# Designing a minibinder against a DUF3783 domain-containing protein

A single tryptophan stands among the helices, strands and loops that form the binding site considered here, on a DUF3783 domain-containing protein from an Oscillospiraceae bacterium. A minibinder of 69 residues was varied against this site. All structures and binding effects described below were predicted by computation rather than measured.

Target sequence: MKSHIRTIVTPKILFYGIEPGSPKGQALAELCRAQNILWEEVPSHRLGDPLGLLAGLSGFSPSAAPWEKETPAREAMVFCGLEEKTVRQLLSKMTQQSLQVELKAVMTAHNQKWPFGALLGELEKEHLALHQK

Starting binder sequence: QEEEEEELEKLKKEFLEVAREMVKIIEKNGEDYVYNGGGFRLIPFFEYRNDKEKKLFERYIELYEKLQQ

Co-folded model of the target and the binder:
Amino acid sequence: MKSHIRTIVTPKILFYGIEPGSPKGQALAELCRAQNILWEEVPSHRLGDPLGLLAGLSGFSPSAAPWEKETPAREAMVFCGLEEKTVRQLLSKMTQQSLQVELKAVMTAHNQKWPFGALLGELEKEHLALHQK
Amino acid sequence: QEEEEEELEKLKKEFLEVAREMVKIIEKNGEDYVYNGGGFRLIPFFEYRNDKEKKLFERYIELYEKLQQ
Repeated sequence: MKSHIRTIVTPKILFYGIEPGSPKGQALAELCRAQNILWEEVPSHRLGDPLGLLAGLSGFSPSAAPWEKETPAREAMVFCGLEEKTVRQLLSKMTQQSLQVELKAVMTAHNQKWPFGALLGELEKEHLALHQK
Repeated sequence: QEEEEEELEKLKKEFLEVAREMVKIIEKNGEDYVYNGGGFRLIPFFEYRNDKEKKLFERYIELYEKLQQ
């Protein structure tokens, strides 16, 4: 359990739709481990929780109701509290190993209050909009 | 009010067109990016290599800033 108040954001990567035991999940976990970065898969029953809660920030509460909205079928990862240079290094290493995750985002002051499922929905909209002809 | 909504839609359309072009260049160069939902911080890793790419990046930033208001 995380502390009641955080003055410093602990680096963490939240994954969605990537089986931890799969070869891909294990390769991604190894990249995180090599950089001393926390990681976890977000289970479907927590899609209603604020991104900030999942990232370990104080001041957020779990959702009282299950997430019932449509959820994208795409894999996702959300970088929480990571320095820009660390994100660049991870993305580069992922490309070198042919590990592709289509929905990638950074936690911000604005999106940390969003339910995780809502963030996934917005990333899916951006993905589709950016890859239209 | 109606005019303002029309202008916003034109800005959104242009923003998407510019963003699509940038994504094509980034992917062609074997690079990666993050979506705007998390901030396009890694699109600033887009290092333009000629005047055409420079204008594209500058326009992207301009449109991004306008749409944040």

In the starting model, the binder's first strand paired with the target's backbone at K104, while its first helix lay against target residues A129 to Q132. Below, residues numbered 79 or higher belong to the target and all others to the binder. Each design was built from, and compared with, the best one so far, called the incumbent.

Design 1. With E27V in place, the binder was predicted to underperform the incumbent. E27, in the first helix, had formed a hydrogen bond with the target's H131. Valine cannot make that side-chain bond, and its β-branched shape is less suited to a helix. Either could have contributed, but the variant could not be placed reliably on the target.

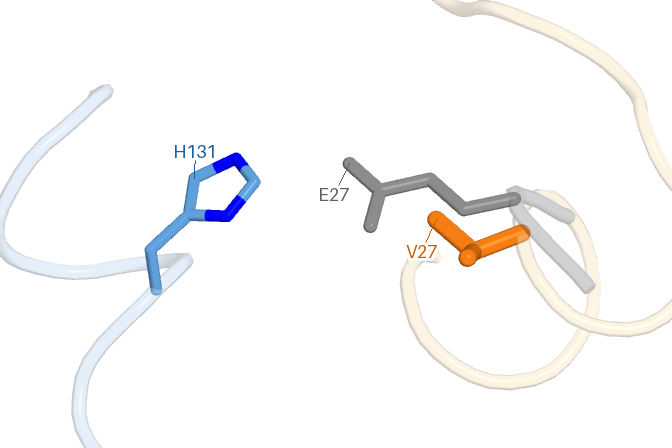
E27V near the target's H131, with the old side chain gray, the new one orange and target residues blue. Here and below, any dashes link polar atoms that lie close in one sampled model; only those that persist from model to model count as bonds in the text.

Design 2. Following R20F, predicted binding was greatly reduced. R20, on the same helix, had rested against the target's L130 while hydrogen bonding to Q132 and the backbone of A129. Phenylalanine offers a nonpolar surface but no hydrogen-bond donor, so it probably could not replace both functions of arginine. No dependable bound arrangement emerged.

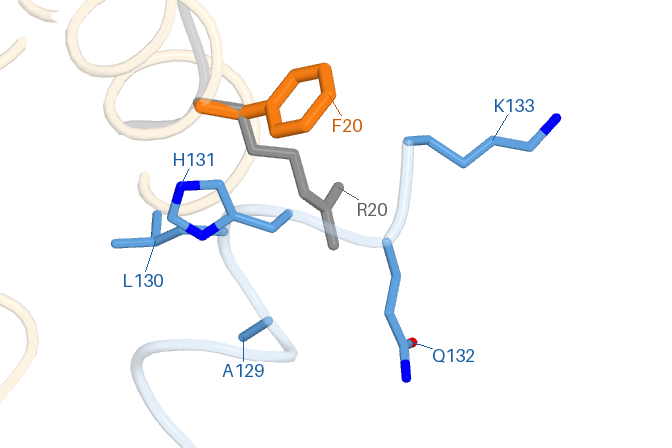
R20F beside target residues A129 to K133.

Design 3. In silico, the A19W/G37L variant's affinity declined sharply relative to the incumbent. Helix residue A19 had only grazed the target's L130, and loop residue G37 had lain lightly against V106, N111, L119, L123 and E126. Both substitutions added bulk where there may have been little room. The binding mode became uncertain, and neither change could be blamed alone.

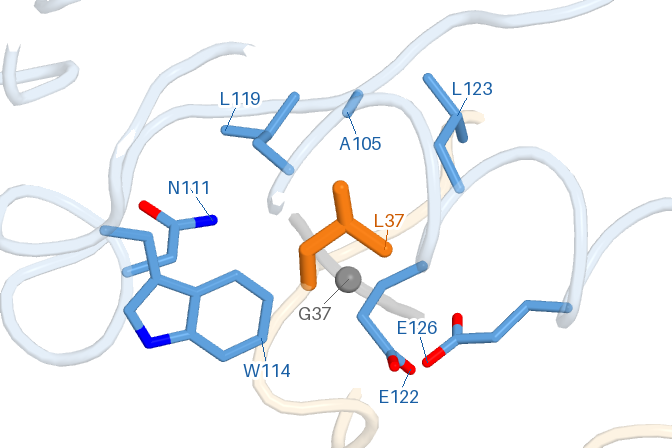
G37L among target residues including N111, W114, L119, L123 and E126.

Design 4. Once Y33R was made, the binder was expected to grip the target far more loosely than the incumbent did. Y33, in the first strand, had hydrogen bonded to the target's H131. Arginine can also form hydrogen bonds, but it is charged and flexible, and may have lacked the support that a rigid ring gave the strand. Without a trustworthy model of the complex, the cause remained open.

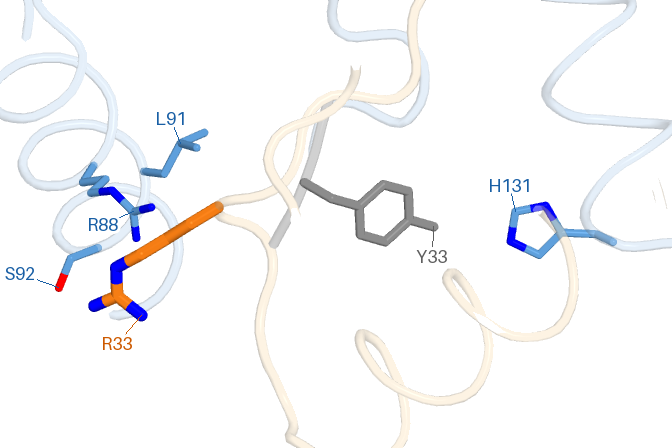
Y33R with target residues R88, L91, S92 and H131.

Design 5. With V34L/G38Q in place, the modelled binder appeared to outbind the incumbent by a wide margin. Strand residue L34 lay against the target's F79, K104 and A105, as valine had. In the following loop, G38 had made no consistent contact, whereas Q38 hydrogen bonded to T108, touched H110 and W114, and formed a backbone hydrogen bond to E126. Elsewhere, D32 settled against K104, and F40 and L42 against L130. The new loop contacts offered a plausible explanation, although leucine may also have filled its site better. Both substitutions were carried forward.

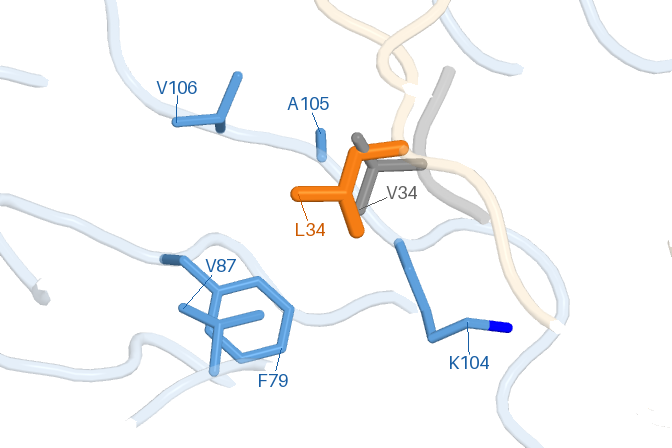
V34L against target residues F79, V87, K104, A105 and V106.

Design 6. Following L34I, computed binding was reduced. Isoleucine kept leucine's contacts with the target's F79, K104 and A105 and added V106, but the binder's F40 lost its packing against E126 and A129. The two side chains are isomers, so shape seems to have mattered: branching nearer the backbone may have shifted the strand and the loop beyond it.

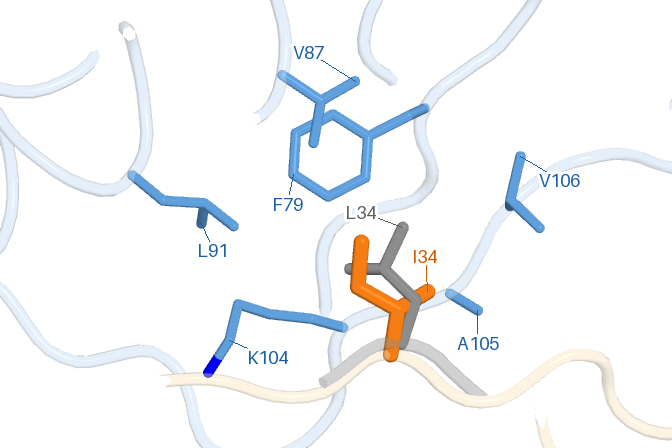
L34I beside target residues F79, V87, L91 and K104 to V106.

Design 7. The predicted affinity of G30A/Y35L fell far below the incumbent's. Loop residue G30 had scarcely reached the target's T95. Y35, by contrast, had paired through its backbone with K104 and V106, nestled among L103, L123, E126, H127 and L130, and hydrogen bonded to H127. Leucine lacks both the ring and the hydroxyl, making it the likelier cause, though alanine may also have strained a glycine turn. No convincing complex was obtained.

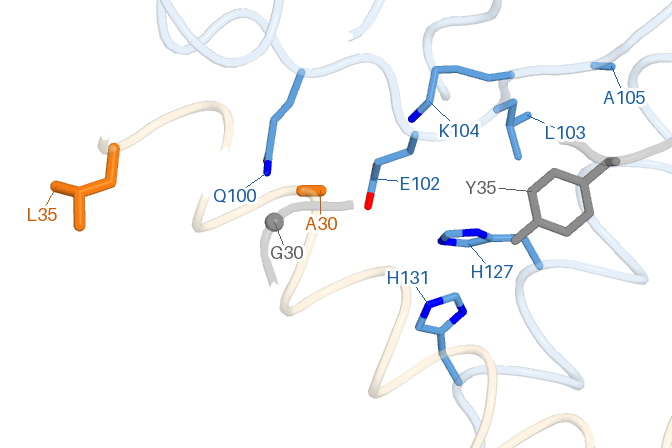
Y35L and G30A, with the variant laid onto the earlier design's pose, near target residues including L103, K104, H127 and H131.

Design 8. Once V23L was made, the binder was expected to hold the target more loosely than the incumbent did. Helix residue V23 had touched the target's L130, and leucine reached H131 as well. New backbone hydrogen bonds linked N36 to E126 and P44 to R88, but Y35 lost its packing on L123, and F40 on E126 and A129. The larger side chain may have nudged these aromatic residues out of position.

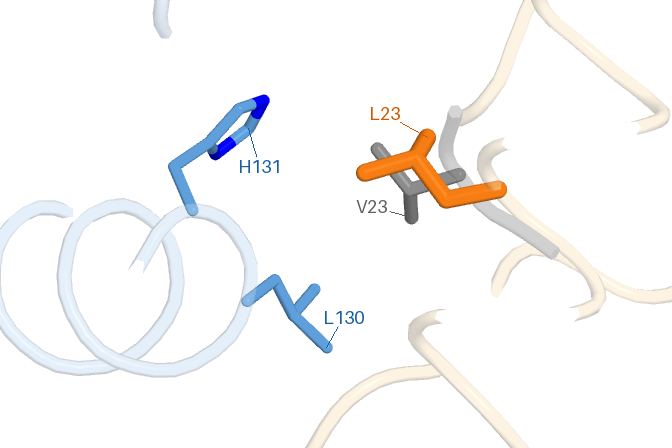
V23L next to the target's L130 and H131.

Design 9. With Q38W in place, the binder was predicted to outbind the incumbent. Tryptophan retained this loop position's contact with the target's H110 and its backbone hydrogen bond to E126, but gave up the bond to T108 and the contact with W114. Y35 gained packing on A105, while G37 lost a backbone bond to E126. A broad ring may suit the surface near H110, although the contacts did not clearly explain the gain. The incumbent now carried V34L/G38W.

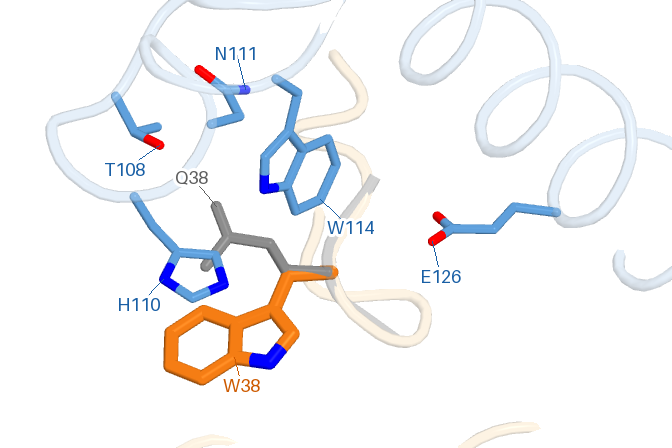
Q38W near target residues T108, H110, N111, W114 and E126.

Design 10. Following N36G/L42F, modelled binding was greatly reduced. Glycine preserved the backbone hydrogen bond from loop position 36 to the target's N111, but phenylalanine, in the second strand, lost leucine's contact with L130. At H131, Y33 gained a hydrogen bond and E27 lost its packing. A more flexible loop, an ill-fitting ring or both could have been responsible.

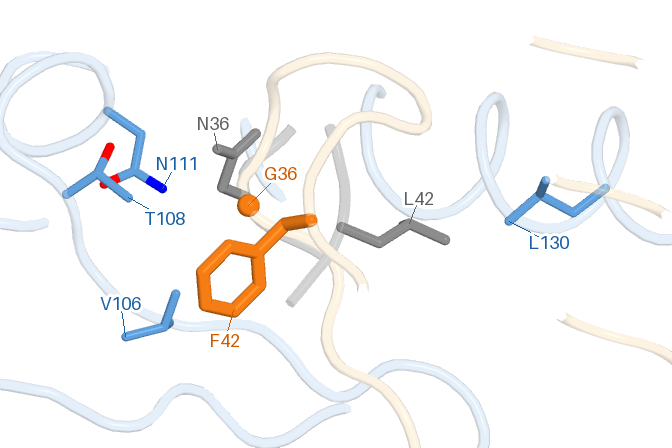
N36G and L42F with target residues V106, T108, N111 and L130.

Design 11. In silico, the L34Q/Y35F variant's affinity declined steeply, and its position on the target was uncertain. Glutamine introduced a polar amide where leucine had met the target's F79, K104 and A105. Phenylalanine kept the ring of Y35 but lacked the hydroxyl available for bonding to H127. Either change could have weakened the strand's attachment, and their effects were not separated.

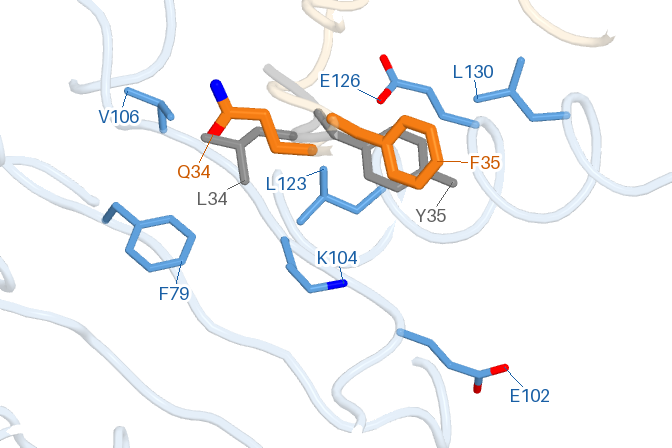
L34Q and Y35F among target residues including F79, K104, V106, L123 and L130.

Design 12. Once F40Y was made, the binder was expected to grip the target about as tightly as the incumbent did. Both rings at this loop position lay across the target's E126, A129 and L130, although the variant lacked the backbone hydrogen bond to E126. The shared aromatic packing was apparently what counted. With no clear advantage for tyrosine, F40 was retained.

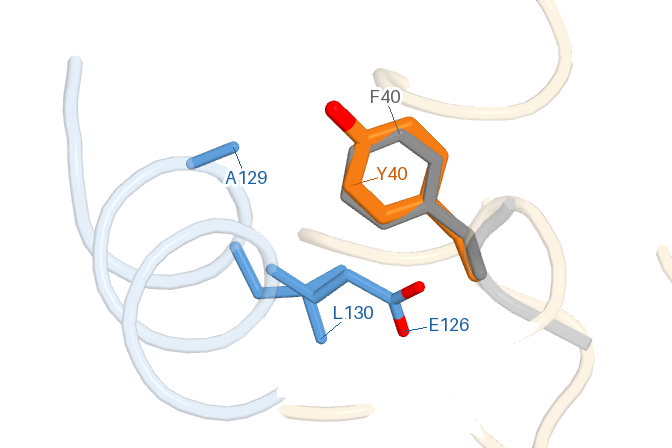
F40Y against the target's E126, A129 and L130.

Design 13. With I43H in place, the binder was predicted to underperform the incumbent. I43, in the second strand, had packed against the target's V106, whereas histidine found no stable partner. G37 regained its backbone bond to E126, and E27 lost packing on H131. A polar ring was probably a poor replacement for an aliphatic group facing valine.

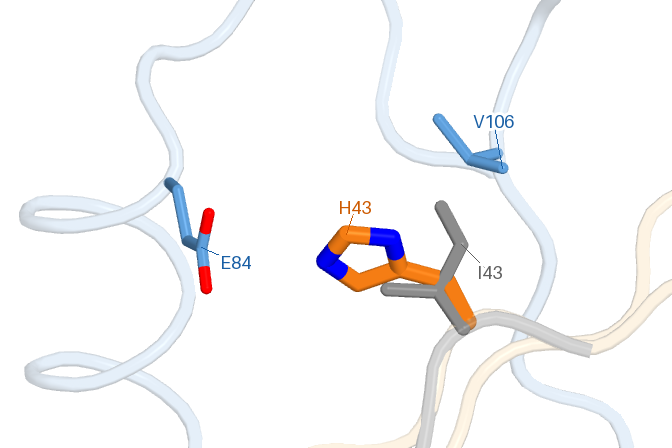
I43H near the target's E84 and V106.

Design 14. Following L34F, predicted binding was much reduced. Phenylalanine kept leucine's partners and also reached the target's V87, L91 and V106. New polar links appeared from Y33 to H131, G37 to E126 and E47 to R88. However, Y35 lost its backbone pairing with V106 and its contact with A105, and E27 lost packing on H131. The ring may have wedged the paired strands apart, at a cost the added contacts could not repay.

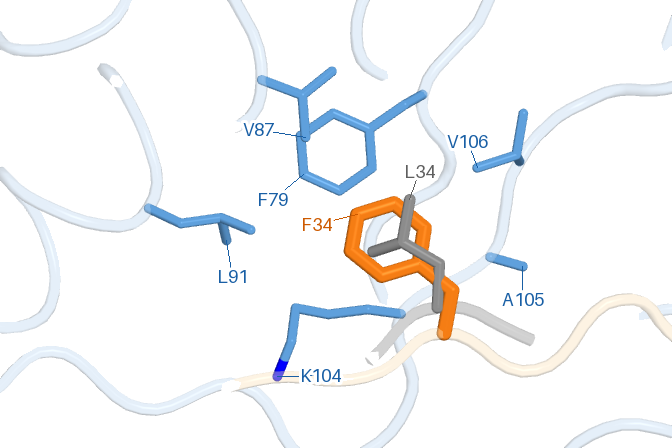
L34F among target residues F79, V87, L91 and K104 to V106.

Design 15. The computed affinity of L34H/L42Y dropped far below the incumbent's. H34 touched the target's K104 and V106 but no longer F79 or A105, and Y42 lost leucine's hold on L130. Packing by E27, Y35 and F40 also diminished, although Y33 bonded to H131 and E47 formed a salt bridge with R88. Both substitutions put polar rings at largely nonpolar sites, so either may have been costly.

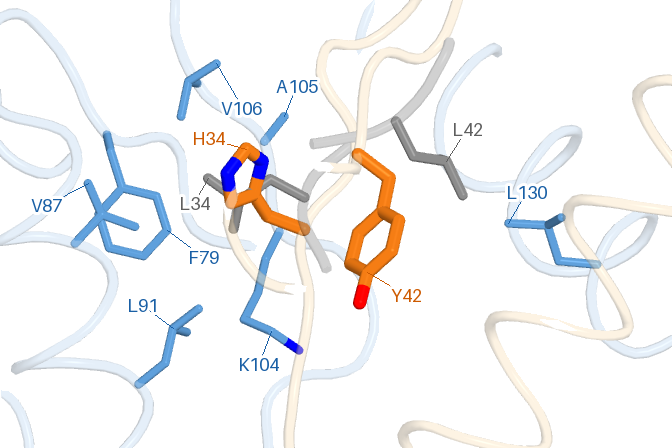
L34H and L42Y with target residues including F79, K104, V106 and L130.

Design 16. Once G37F was made, the binder was expected to grip the target much more loosely than the incumbent did. Glycine had only brushed the target's W114, E122, L123 and E126, while phenylalanine pressed against W114 and E122. Y33 and N36 gained hydrogen bonds, but Y35 again lost A105 and its pairing with V106, and E27 lost packing on H131. Together with design 3, this suggested that the loop needs glycine's small size or backbone freedom here.

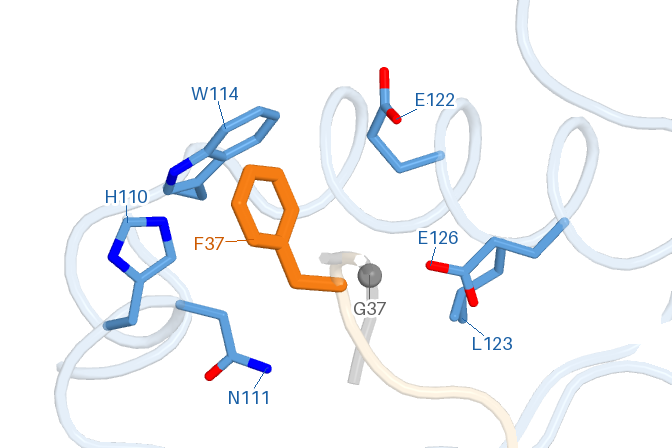
G37F beside target residues including W114, E122, L123 and E126.

Design 17. With V23F/W38N in place, the modelled binder appeared to underperform the incumbent badly. F23 touched the target's L130 and H131, as leucine had in design 8. N38 met W114 but lost tryptophan's contact with H110 and its backbone bond to E126, a partner that G37 picked up. E27 and D32 lost packing on H131 and K104, respectively. Crowding at position 23 and lost surface at position 38 were both plausible causes.

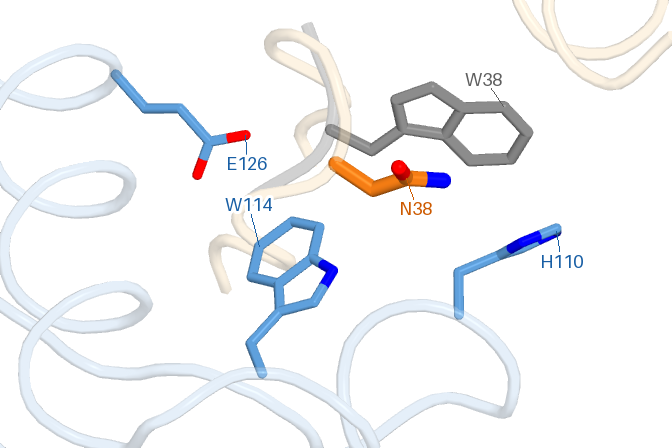
W38N near the target's H110, W114 and E126.

Design 18. Following N36L, predicted binding was enhanced. Leucine kept the loop's backbone hydrogen bond to the target's N111, which does not require an asparagine side chain, and L34 gained contact with V106. Since L36 acquired no new partner itself, the benefit may have been indirect, through better seating of the adjoining strand. The substitution was kept.

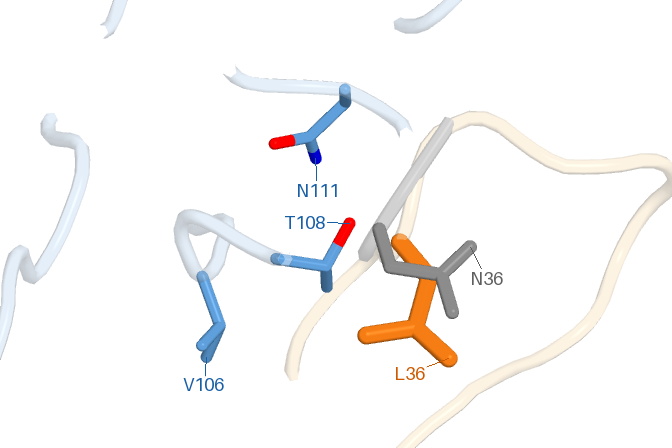
N36L near the target's V106, T108 and N111.

The best design overall carried V34L/N36L/G38W and was predicted to bind far better than the starting sequence, with a confidently modelled interface.

Final binder sequence: QEEEEEELEKLKKEFLEVAREMVKIIEKNGEDYLYLGWGFRLIPFFEYRNDKEKKLFERYIELYEKLQQ

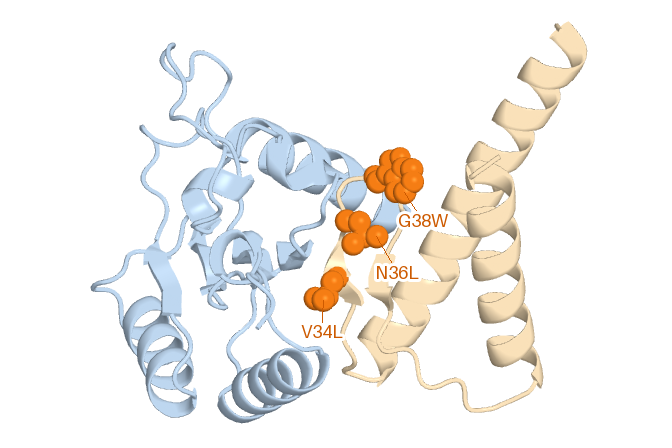
The final complex, with the target pale blue, the binder pale orange and side chains that differ from the start shown as orange spheres.

For this target, the predictions favored a binder strand paired with K104 and V106. Y35 had the most extensive contacts, lying among L103, A105, L123, E126, H127 and L130, although it was never substituted alone. Position 34, facing F79, did best with leucine: isoleucine and phenylalanine fared worse, as did designs containing polar residues there.

In the following loop, the predictions favored leucine at 36, glycine at 37, tryptophan at 38, and phenylalanine or tyrosine at 40, with backbone hydrogen bonds to the target's N111 and E126. Tryptophan's advantage was not fully explained, since only its backbone bond persisted in the final model. Aliphatic L42 and I43 covered the target's L130 and V106, and Y33 was preferred over arginine. On the helix, R20 and E27 supplied hydrogen bonds to the target's A129, Q132 and H131, with a small valine at 23. L16, D32 and F45 completed the interface but were not varied.

The predictions disfavored added bulk at positions 23 and 37, rings at 34, 42 and 43, and nonpolar replacements for R20 or E27. Extra contacts did not compensate when Y35 or F40 lost its fit against the target.